The target is a MoaD/ThiS family protein from Nonomuraea, possibly one domain of a longer chain.

Target sequence: MATGKIRYWAAAKEAAGVAEEPFDALTLGELMTKITQNRTELARVVRRCSFLVDGTPVGRRPHDEVILGDGVTVEVLPPFAGG

The binder is an antibody Fv, with a heavy and a light chain. Residues are numbered sequentially along each chain, not by an antibody scheme.

Starting design: VH: EVQLVESGGGLVQPDGSLRLSCAVSGYTFDDHHLQNWIRQTPGKGLEWVASVLFEEFTRYNPSVKGRITISRDGSKNTFYLQMNSLRAEDTAVYYCAKFDLGDDVFGFDVWGQGTLVTVSS VL: DIQLTQSPSSLSASVGDRVTITCRASKSLSVNGKNNLNWYQQKPGRAPKLLIYAASNLQSGVPSRFSGSGSGTDFTLTISSLQPEDFATYYCQQGNLKLPTFGQGTKVEIK

Computed backbone of the complex, before any changes:
Amino acid sequence: MATGKIRYWAAAKEAAGVAEEPFDALTLGELMTKITQNRTELARVVRRCSFLVDGTPVGRRPHDEVILGDGVTVEVLPPFAGG
Amino acid sequence: EVQLVESGGGLVQPDGSLRLSCAVSGYTFDDHHLQNWIRQTPGKGLEWVASVLFEEFTRYNPSVKGRITISRDGSKNTFYLQMNSLRAEDTAVYYCAKFDLGDDVFGFDVWGQGTLVTVSS
Amino acid sequence: DIQLTQSPSSLSASVGDRVTITCRASKSLSVNGKNNLNWYQQKPGRAPKLLIYAASNLQSGVPSRFSGSGSGTDFTLTISSLQPEDFATYYCQQGNLKLPTFGQGTKVEIK
């Protein structure tokens, strides 16, 4: 199992209620499932987010194909309307 | 058509300050577009300087951290590079460039034409 | 920091020649099966133009004579038949957003 830190920005931070938290997940898909359990607003927000894994963009890759190594930082970046 | 246009370059004294602007057209800041400054010195090639996605998400090359601030104004579709305590090694052509986090390109896909900053020694 | 070293620093070639430029990274650029390495073309007085992304993908509008290959730490840009408009400087770049870095460049000159 990979352990790491997830960091929430902007609307994702508001929806998560914390700026960051530790996680235990092998893929980004597993991570998304874990962080959205019982967090309805966060589940809505993350559907529109971009993600970085240790500074590397995920892009359009299916989240279950994104392997998380030990000690990575995942950043959750919602779209940000104008100004 | 996406266009980025730099302005604000010029001659400045050591320890001086200068603000560069990048006017953006063809997209707005409401998507996953990372705004970047990249500079090029004669004979040295290209160096990434700073990136901004939104006000709290900024990144800086360690070589300029503490002296340089990137920011954006979505209402003007413009982003900025505030440079303070300028040194001779900051003399360069400064480009603004776009990086789209929402696709699989993972590169600086559109660039401005550059603005020259000269720090007199 | 990931250092990128290009070879050669410059080369002279004739129209029609096959040109190969290499880029070596100080650390592997393979992330989840993708190689985070891009190639740019820059002509004098102009901004760089993205040619190749993710090691081998051709950017829209770039002629098919350009190709990229390689993985891990060793990457190659190939121009299969050099055209007059291809005389330029070429840069590789690794795209980790903590600290993106560029190679020192390879100047392709007319023989």
């Amino acid at each position: 199992m990979a352990t790491g830190k997830i960091r929430y920005w902007a609307a994702a931070k508001e929806a998560a209620g914390v700026a960051e938290e530790p996680f235990d997940a092998l893929t980004l898909g597993e991570l998304m499932t874990k962080i959205t359990q019982n967090r309805t607003e966060l589940a809505r927000v993350v559907r529109r987010c971009s993600f970085l894994v240790d500074g590397t963009p995920v892009g359009r890759r299916p989240h279950d194909e994104v392997i998380l190594g030990d000690g990575v930082t995942v950043e959750v970046l919602p779209p940000f309307a104008g100004g | 058509e996406v266009q980025l246009v730099e302005s604000g370059g010029g001659l400045v004294q050591p320890d001086g300050s200068l603000r560069l602007s990048c006017a953006v057209s063809g997209y707005t800041f409401d998507d996953h577009h990372l705004q970047n400054w990249i500079r090029q010195t004669p004979g040295k090639g290209l160096e990434w300087v700073a990136s901004v996605l939104f006000e709290e998400f900024t990144r800086y090359n360690p070589s300029v951290k503490g002296r340089i601030t990137i920011s954006r104004d979505g209402s003007k579709n413009t982003f900025y590079l505030q440079m303070n305590s300028l040194r001779a090694e900051d003399t360069a052509v400064y480009y603004c460039a776009k990086f789209d986090l929402g696709d699989d390109v993972f590169g600086f896909d559109v660039w401005g034409q550059g603005t020259l900053v000269t720090v007199s020694s | 920091d990931i250092q990128l070293t290009q070879s050669p620093s410059s080369l002279s070639a004739s129209v029609g020649d096959r040109v190969t430029i290499t880029c070596r990274a100080s650390k592997s650029l393979s992330v989840n099966g993708k190689n985070n390495l891009n190639w740019y073309q820059q002509k004098p007085g102009r901004a760089p133009k993205l040619l190749i992304y993710a090691a081998s993908n051709l950017q829209s509008g770039v002629p098919s004579r350009f190709s990229g290959s390689g993985s891990g730490t060793d990457f190659t840009l190939t121009i299969s038949s050099l055209q007059p408009e291809d005389f330029a400087t070429y840069y590789c770049q690794q795209g980790n957003l903590k600290l993106p870095t560029f190679g020192q460049g390879t100047k392709v000159e007319i023989k």

In the starting design, heavy CDR-H2 lies over the target's Trp9 and Leu77, with heavy Arg59 forming a salt bridge to Glu75. Heavy CDR-H3 covers the loop from Pro57 to Arg60, and heavy His32 reaches Arg48, Cys49 and Ser50. The light chain holds the other side, from Asp54 to Thr56 and on to Arg61 and Ile67. Every structure here is modelled, and every verdict on binding is likewise computed, not measured.

Each trial starts from the best design so far. Try guessing each outcome before reading on.

## Trial 1: heavy 57, 101 and 103, light 95

The heavy chain takes phenylalanine 57 to methionine, leucine 101 to asparagine and aspartate 103 to alanine; the light chain takes glycine 95 to proline. Heavy Phe57 rests on the target's Trp9 and Leu77, and heavy Leu101 on Pro57. Heavy Asp103 and light Gly95 only graze the Pro57 to Arg60 loop and its neighbor Gly55.

Now, when it comes to these four swaps together, binding to the target is predicted to get much worse, so the starting design remains the best so far. The model finds no reliable pose, so new contacts can't be read. Losing greasy surface at heavy 57 and 101 may contribute, but the swaps can't be separated.

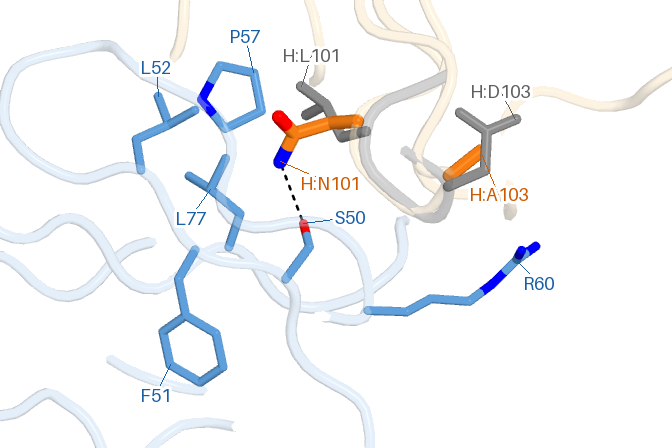
Heavy leucine 101 to asparagine and aspartate 103 to alanine, with old side chains gray, new ones orange and target residues, including Pro57 and Arg60, blue. These views use one predicted model apiece and draw its polar contacts as dashes; some don't hold up in repeat predictions, and the text doesn't count them.

## Trial 2: heavy 106

A single swap: heavy phenylalanine 106 to isoleucine. The old ring lies against the target's Pro57, Val58 and Gly59.

Introducing isoleucine here is predicted to lower binding to the target, and phenylalanine stays. Heavy Ile106 keeps no lasting contact with the target. Nearby support thins too, as heavy Phe54 leaves Ala10 and light Asn32 leaves Ile67. A likely reason is that the smaller, branched side chain fails to cover the loop.

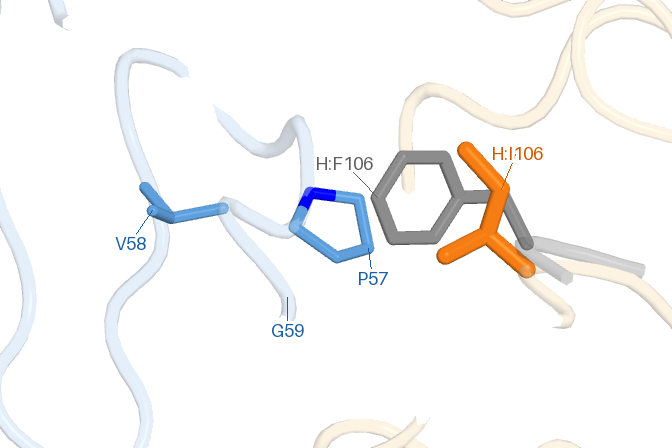
Heavy phenylalanine 106 to isoleucine, beside the target's Pro57, Val58 and Gly59.

## Trial 3: heavy 106 again

The same phenylalanine, with the same three target neighbors, now changes differently: heavy phenylalanine 106 to leucine.

Predicted affinity for the target after heavy phenylalanine 106 to leucine: improved. Leucine is carried forward. It still rests on Pro57 and Gly59, though not Val58, and heavy Asp104 loses its hydrogen bond to the backbone of Arg60. Leucine and isoleucine are equally greasy, so the shape of the side chain probably matters. Why leucine should also beat phenylalanine, the contacts don't explain.

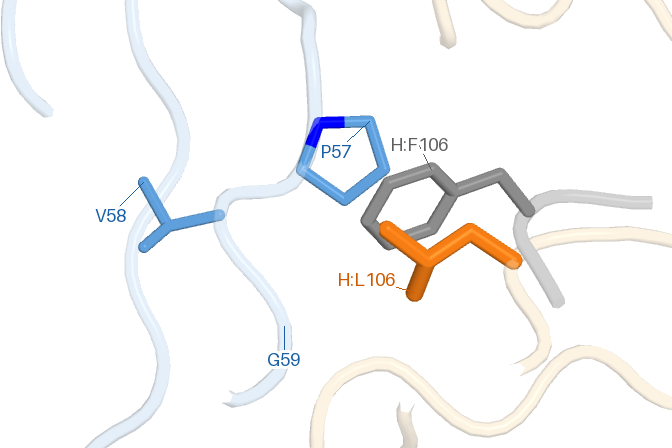
Heavy phenylalanine 106 to leucine, beside the target's Pro57, Val58 and Gly59.

## Trial 4: heavy 56 and 106, light 32 and 96

The swaps are heavy glutamate 56 to methionine, heavy leucine 106 to tyrosine, light asparagine 32 to methionine and light asparagine 96 to glutamine. Heavy Glu56 lies on the target's Trp9 and Ala10 and hydrogen-bonds to the backbone of Ala10. Heavy Leu106 covers Pro57 and Gly59. Light Asn32 sits on Val66 and Ile67, bonding to the backbone of Ile67, while light Asn96 sits on Gly55 and bonds to the backbone of Asp54.

Now, when it comes to this set, binding to the target is predicted to get much worse, and none of it is kept. No dependable pose emerges. Methionine can't replace the side-chain hydrogen bonds at heavy 56 or light 32, which may be part of the cost.

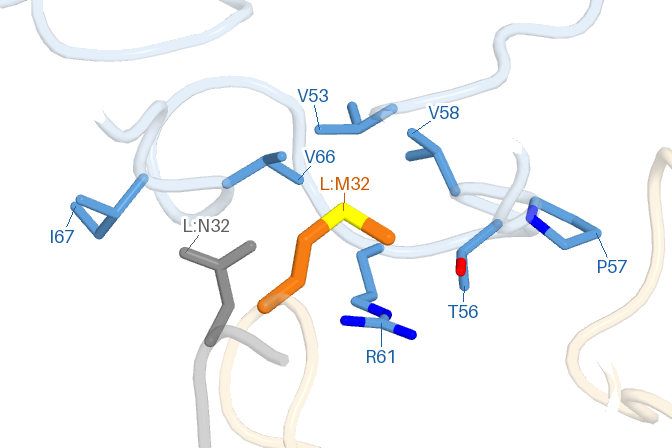
Light asparagine 32 to methionine, near the target's Arg61, Val66 and Ile67.

## Trial 5: heavy 101, 103 and 104, light 98

Here come heavy leucine 101 to asparagine, heavy aspartate 103 to valine, heavy aspartate 104 to glutamate and light lysine 98 to arginine. Heavy Leu101 and Asp103 make only glancing contact with the target, heavy Asp104 lies against Arg60, and light Lys98 covers Asp54 and Gly55.

Introducing these four swaps is predicted to lower binding to the target sharply, so the best design so far is unchanged. Yet heavy Asn101 gains hydrogen bonds to the backbone of Phe51 and Gly59, and light Arg98 gains a salt bridge with Asp54. Against that, heavy Glu104 loses its hold, and heavy Glu56 drops its bond to Ala10. Glutamate keeps the charge but is longer, so size may matter at 104; the contacts don't fully explain so large a drop.

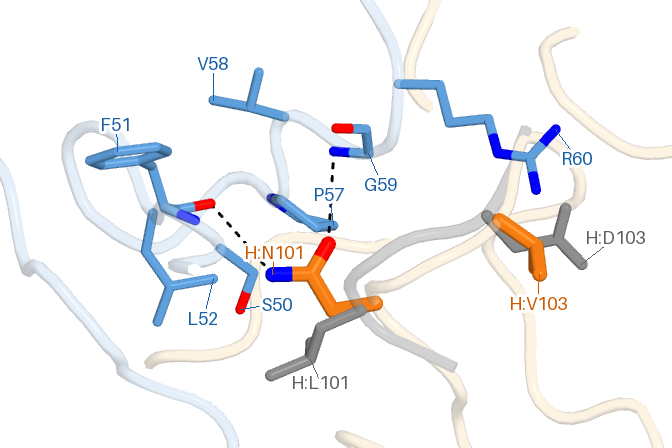
Heavy leucine 101 to asparagine and aspartate 103 to valine, near the target's Ser50, Phe51, Pro57 and Gly59.

## Trial 6: heavy 54, 99 and 101, light 96

The heavy chain takes phenylalanine 54 to methionine, phenylalanine 99 to leucine and leucine 101 to glutamine; the light chain takes asparagine 96 to arginine. Heavy Phe54 covers the target's Trp9 and Ala10, heavy Phe99 covers Pro57, and heavy Leu101 touches its surroundings lightly. Light Asn96 sits on Gly55 and bonds to the backbone of Asp54.

Predicted affinity for the target after these four swaps: greatly reduced. All are dropped. The model can't place the complex with confidence, so the new side chains can't be judged. Two aromatic rings are lost at once, a plausible but unproven cause.

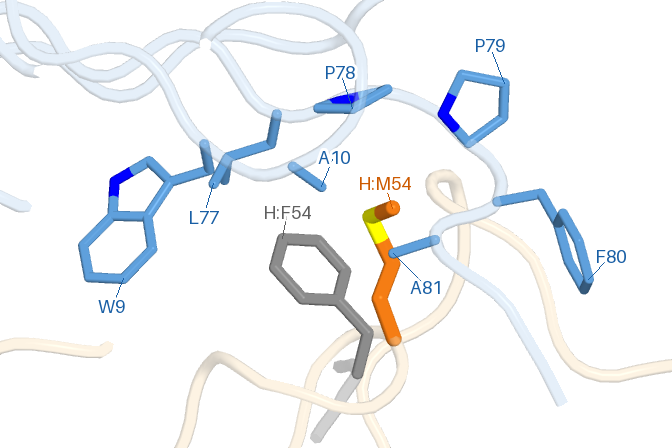
Heavy phenylalanine 54 to methionine, laid onto the earlier design's pose near the target's Trp9, Ala10 and Phe80.

## Trial 7: light 36 and 98

Two light-chain swaps: asparagine 36 to methionine and lysine 98 to asparagine. Light Asn36 merely brushes the target's Thr56, while light Lys98 lies over Asp54 and Gly55.

Now, when it comes to this pair, binding to the target is predicted to get better, and both swaps are carried forward. Light Met36 now rests on Thr56 and Pro57, while light Asn98 makes only slight contact. Heavy Asp103 also gains a salt bridge with Arg60. Methionine's longer, greasier side chain probably suits Pro57, though the pair was never split.

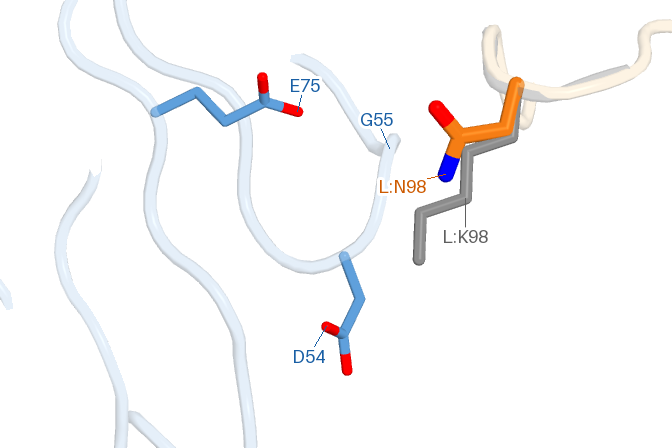
Light lysine 98 to asparagine, near the target's Asp54, Gly55 and Glu75.

## Trial 8: heavy 30, 31 and 57, light 97

The swaps are heavy aspartate 30 to asparagine, heavy aspartate 31 to alanine, heavy phenylalanine 57 to leucine and light leucine 97 to isoleucine. Heavy Asp30 lies on the target's Phe80 and Ala81 and shares a backbone hydrogen bond with Phe80; heavy Asp31 grazes Pro79. Heavy Phe57 covers Trp9, Leu52 and Leu77. Light Leu97 rests on Pro57 and pairs with Gly55 through the backbone.

Introducing these swaps is predicted to lower binding to the target by a wide margin, so they go no further. Light Ile97 keeps its contacts and adds Leu52, but heavy Asn30 and Ala31 hold nothing steadily, and heavy Leu57 keeps only Trp9. Leucine's smaller, ringless side chain may cover too little there.

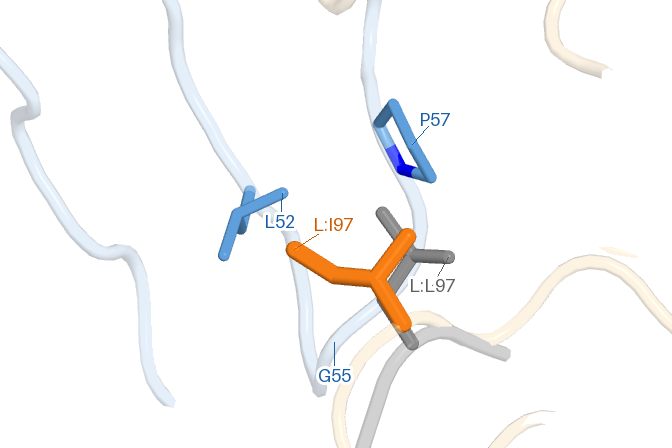
Light leucine 97 to isoleucine, beside the target's Leu52, Gly55 and Pro57.

## Trial 9: heavy 101, light 98

Heavy leucine 101 goes to isoleucine and light asparagine 98 to aspartate. Both old residues touch the target only lightly, the leucine around Ser50, Pro57 and Leu77, the asparagine around Asp54, Gly55 and Glu75.

Predicted affinity for the target after this pair: greatly reduced. Neither is kept. The binder settles in a different pose, where heavy Ile101 lies on Pro79 with a backbone hydrogen bond to Ser50, and light Asp98 grazes Phe80 to Gly82. A negative charge near Asp54 and Glu75 would be repelled, which may help push the binder away.

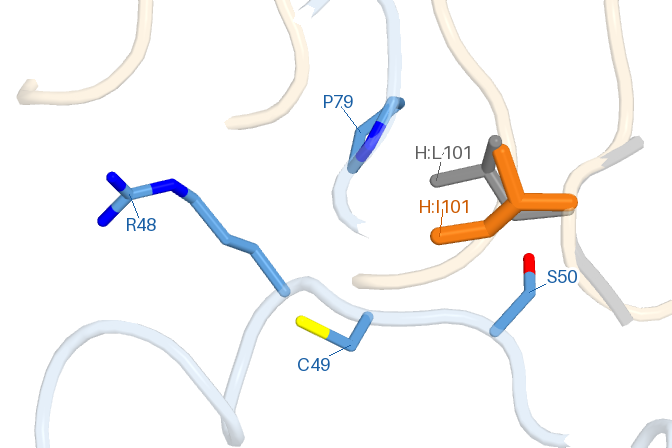
Heavy leucine 101 to isoleucine, with the old binder laid onto the new pose, near the target's Arg48, Cys49, Ser50 and Pro79.

## Trial 10: heavy 59 and 103

Two heavy-chain swaps: arginine 59 to tryptophan and aspartate 103 to leucine. Heavy Arg59 forms a salt bridge with the target's Glu75, despite lying close to the like-charged Arg7. Heavy Asp103 forms one with Arg60.

Now, when it comes to this pair, binding to the target is predicted to get much worse, and the best design so far stands. No trustworthy pose results. Both swaps remove a charge that was paired with its opposite, a likely reason, though their shares are unknown.

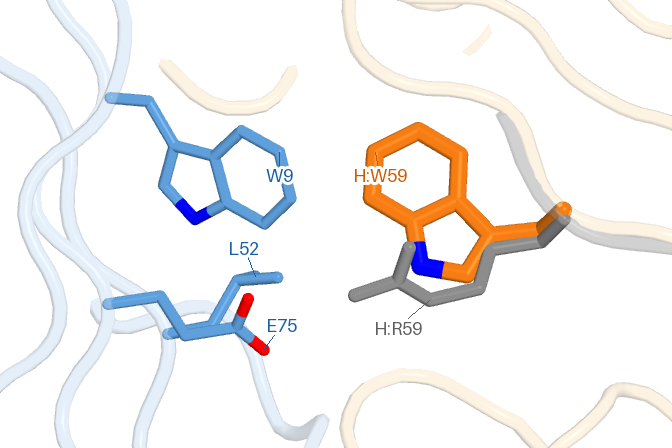
Heavy arginine 59 to tryptophan, laid onto the earlier design's pose near the target's Trp9, Leu52 and Glu75.

## Trial 11: heavy 33, 103 and 105, light 34

The swaps are heavy histidine 33 to leucine, heavy aspartate 103 to threonine, heavy valine 105 to lysine and light lysine 34 to valine. Heavy His33 and Val105 have no steady contact with the target. Heavy Asp103 has its salt bridge with Arg60, and light Lys34 lies against Arg61.

Introducing this set is predicted to leave binding to the target about the same, so it isn't adopted. Heavy Thr103 only grazes Arg60, while light Val34 still covers Arg61. Heavy Asp30 and His32 also lose some contacts. Removing lysine's positive charge beside Arg61 may offset part of the loss.

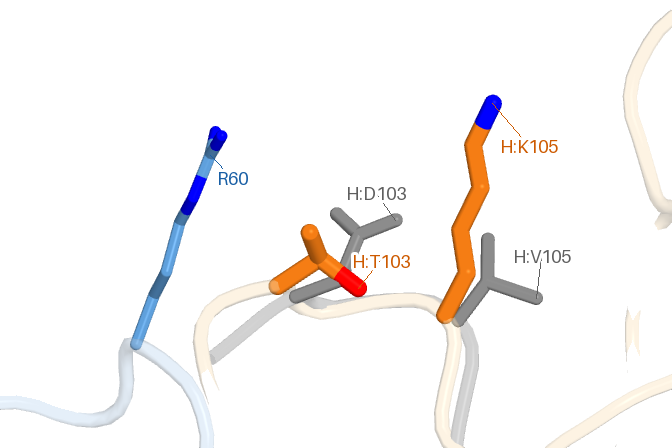
Heavy aspartate 103 to threonine and valine 105 to lysine, near the target's Arg60.

## Trial 12: heavy 32, 104 and 106, light 97

Now come heavy histidine 32 to glycine, heavy aspartate 104 to tyrosine, heavy leucine 106 to phenylalanine and light leucine 97 to phenylalanine. Heavy His32 touches the target's Cys49, Ser50 and Pro79, with hydrogen bonds to Ser50 and the backbone of Arg48. Heavy Asp104 lies on Arg60, heavy Leu106 on Pro57 and Gly59, and light Leu97 on Pro57.

Predicted affinity for the target after these four swaps: greatly reduced. None is kept. Heavy Phe106 regains Val58, but heavy Gly32 and Tyr104 hold nothing steadily, and light Phe97 trades Pro57 for Leu52. Glycine has no side chain to replace histidine's contacts, a probable part of the loss.

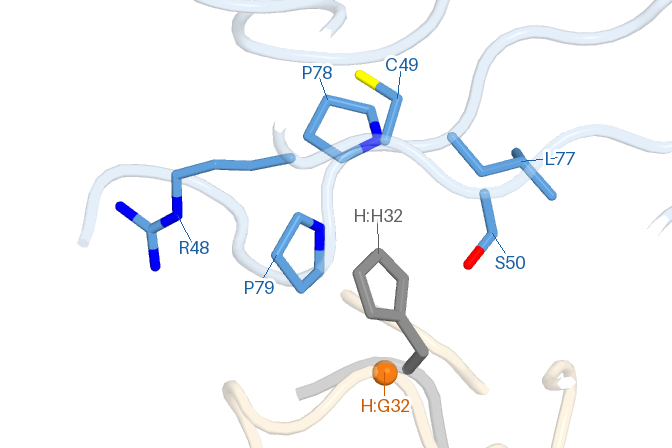
Heavy histidine 32 to glycine, near the target's Arg48, Cys49, Ser50 and Pro79.

## Trial 13: heavy 28 and 103, light 34 and 95

The swaps are heavy threonine 28 to serine, heavy aspartate 103 to threonine, light lysine 34 to valine and light glycine 95 to proline. Heavy Thr28 doesn't steadily touch the target, and light Gly95 barely does. Heavy Asp103 pairs with Arg60, and light Lys34 lies on Arg61.

Now, when it comes to this set, binding to the target is predicted to get better, and all four swaps are carried forward. The salt bridge at heavy 103 goes, but heavy Asp104 gains a hydrogen bond to the backbone of Arg60, and light Asn96 gains one to Thr56. Light Val34 keeps Arg61, and light Leu97 shifts from Pro57 to Leu52. These new bonds may outweigh the lost one; which swap matters is unresolved.

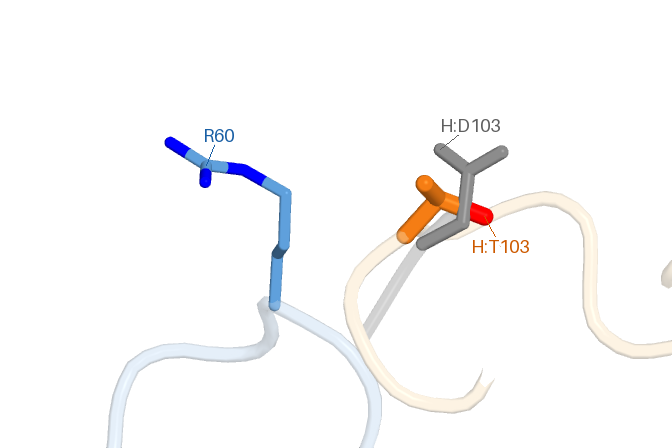
Heavy aspartate 103 to threonine, near the target's Arg60.

## Trial 14: heavy 30, 55, 99 and 106

Four heavy-chain swaps: aspartate 30 to glutamate, glutamate 55 to tryptophan, phenylalanine 99 to asparagine and leucine 106 to isoleucine. Heavy Asp30 lies on the target's Phe80, heavy Glu55 touches nothing steadily, heavy Phe99 covers Pro57, and heavy Leu106 covers Pro57 and Gly59.

Introducing these swaps is predicted to lower binding to the target, and the best design so far holds. Heavy Glu30 does gain a salt bridge with Arg48, but heavy Asn99 and Ile106 both lose their grip, and Trp55 finds none. Less greasy cover over Pro57 is a reasonable suspect.

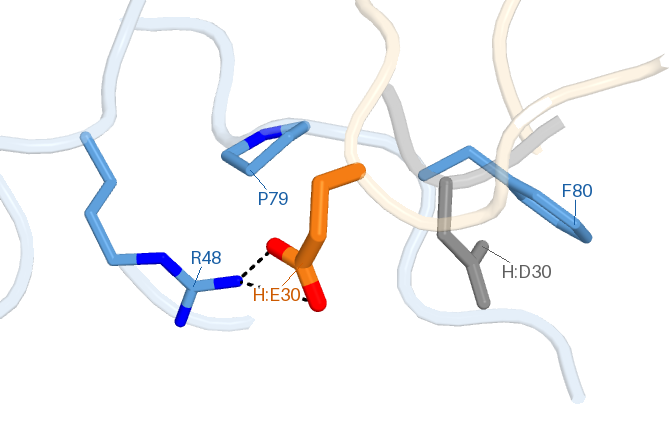
Heavy aspartate 30 to glutamate, with the old binder laid onto the new pose, near the target's Arg48, Pro79 and Phe80.

## Trial 15: heavy 54, 101 and 106, light 34

The swaps are heavy phenylalanine 54 to glycine, heavy leucine 101 to tryptophan, heavy leucine 106 to isoleucine and light valine 34 to glycine. Heavy Phe54 covers the target's Trp9, Ala10 and Ala81; heavy Leu101 touches lightly; heavy Leu106 covers Pro57 and Gly59; light Val34 covers Arg61.

Predicted affinity for the target after this set: greatly reduced. Nothing is kept. Heavy Trp101 gains broad contact with Ser50, Leu52, Pro57 and Leu77, but heavy Ile106 holds nothing, both glycines only graze the target, and heavy His32 loses several contacts. The bulky tryptophan may disturb its neighbors more than it helps.

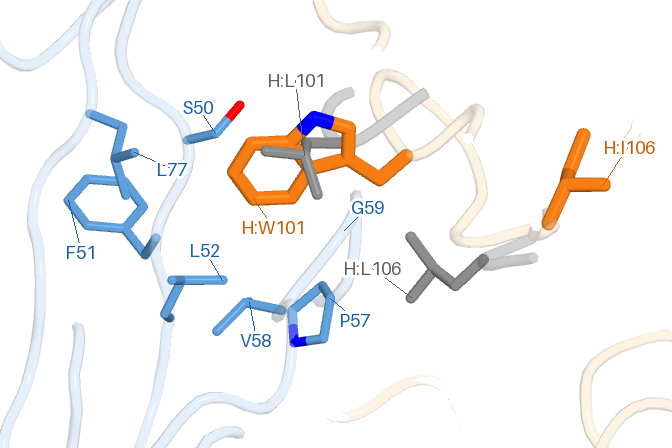
Heavy leucine 101 to tryptophan and leucine 106 to isoleucine, near the target's Ser50, Leu52, Pro57 and Leu77.

## Trial 16: light 31

One swap: light valine 31 to isoleucine. The valine rests on the target's Thr56.

Now, when it comes to light valine 31 to isoleucine, binding to the target is predicted to stay about where it was, so valine remains. Light Ile31 keeps Thr56 and gains a backbone hydrogen bond to Arg61, while light Val34 loses its contact there. The two side chains are similarly greasy, which fits the small effect.

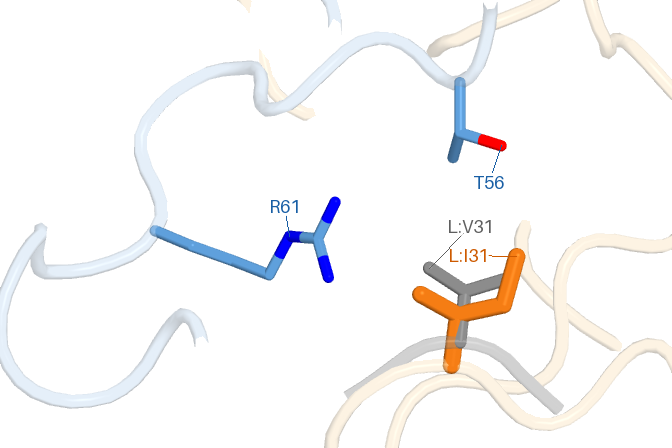
Light valine 31 to isoleucine, near the target's Thr56 and Arg61.

## What this target wants from a binder

The best design overall is the one from trial 13, predicted to bind far better than the start.

Final design: VH: EVQLVESGGGLVQPDGSLRLSCAVSGYSFDDHHLQNWIRQTPGKGLEWVASVLFEEFTRYNPSVKGRITISRDGSKNTFYLQMNSLRAEDTAVYYCAKFDLGTDVLGFDVWGQGTLVTVSS VL: DIQLTQSPSSLSASVGDRVTITCRASKSLSVNGVNMLNWYQQKPGRAPKLLIYAASNLQSGVPSRFSGSGSGTDFTLTISSLQPEDFATYYCQQPNLNLPTFGQGTKVEIK

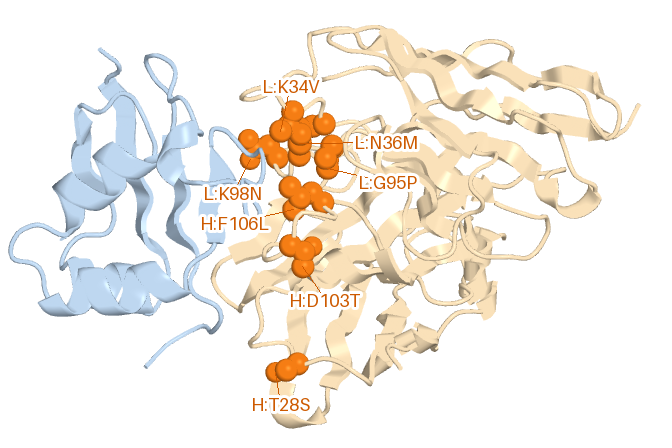
The whole final complex, with the target pale blue, the binder pale orange and the side chains that differ from the start shown as orange spheres.

The clearest lesson is at heavy 106, where single swaps favor leucine over phenylalanine, and phenylalanine over isoleucine. The predictions favor greasy cover over Pro57, from leucine there, phenylalanine at heavy 99 and probably methionine at light 36.

Over Trp9, they favor keeping the aromatic rings at heavy 54 and 57; every set with a smaller replacement fares much worse. The polar anchors also look worth keeping: heavy His32 by Ser50, Glu56 by Ala10, Arg59 by Glu75 and Asp104 by Arg60, with light Asn32 by Ile67 and Asn96 by Asp54. Each was changed only alongside others, so the evidence is suggestive.

Some positions give more room. Light 31 accepts valine or isoleucine. Heavy 103 tolerates threonine, although alanine, valine and leucine appear only in failing sets. Light 34 can be valine, and light 98 does well as asparagine beside acidic Asp54, where aspartate is a doubtful choice. Light Pro95 appears in both a losing and a winning set, so its effect depends on company.

What to avoid, on these predictions, is isoleucine at heavy 106, replacing heavy Leu101, and trading away several anchors at once. New contacts alone are no guarantee: several sets gained some and still fared worse.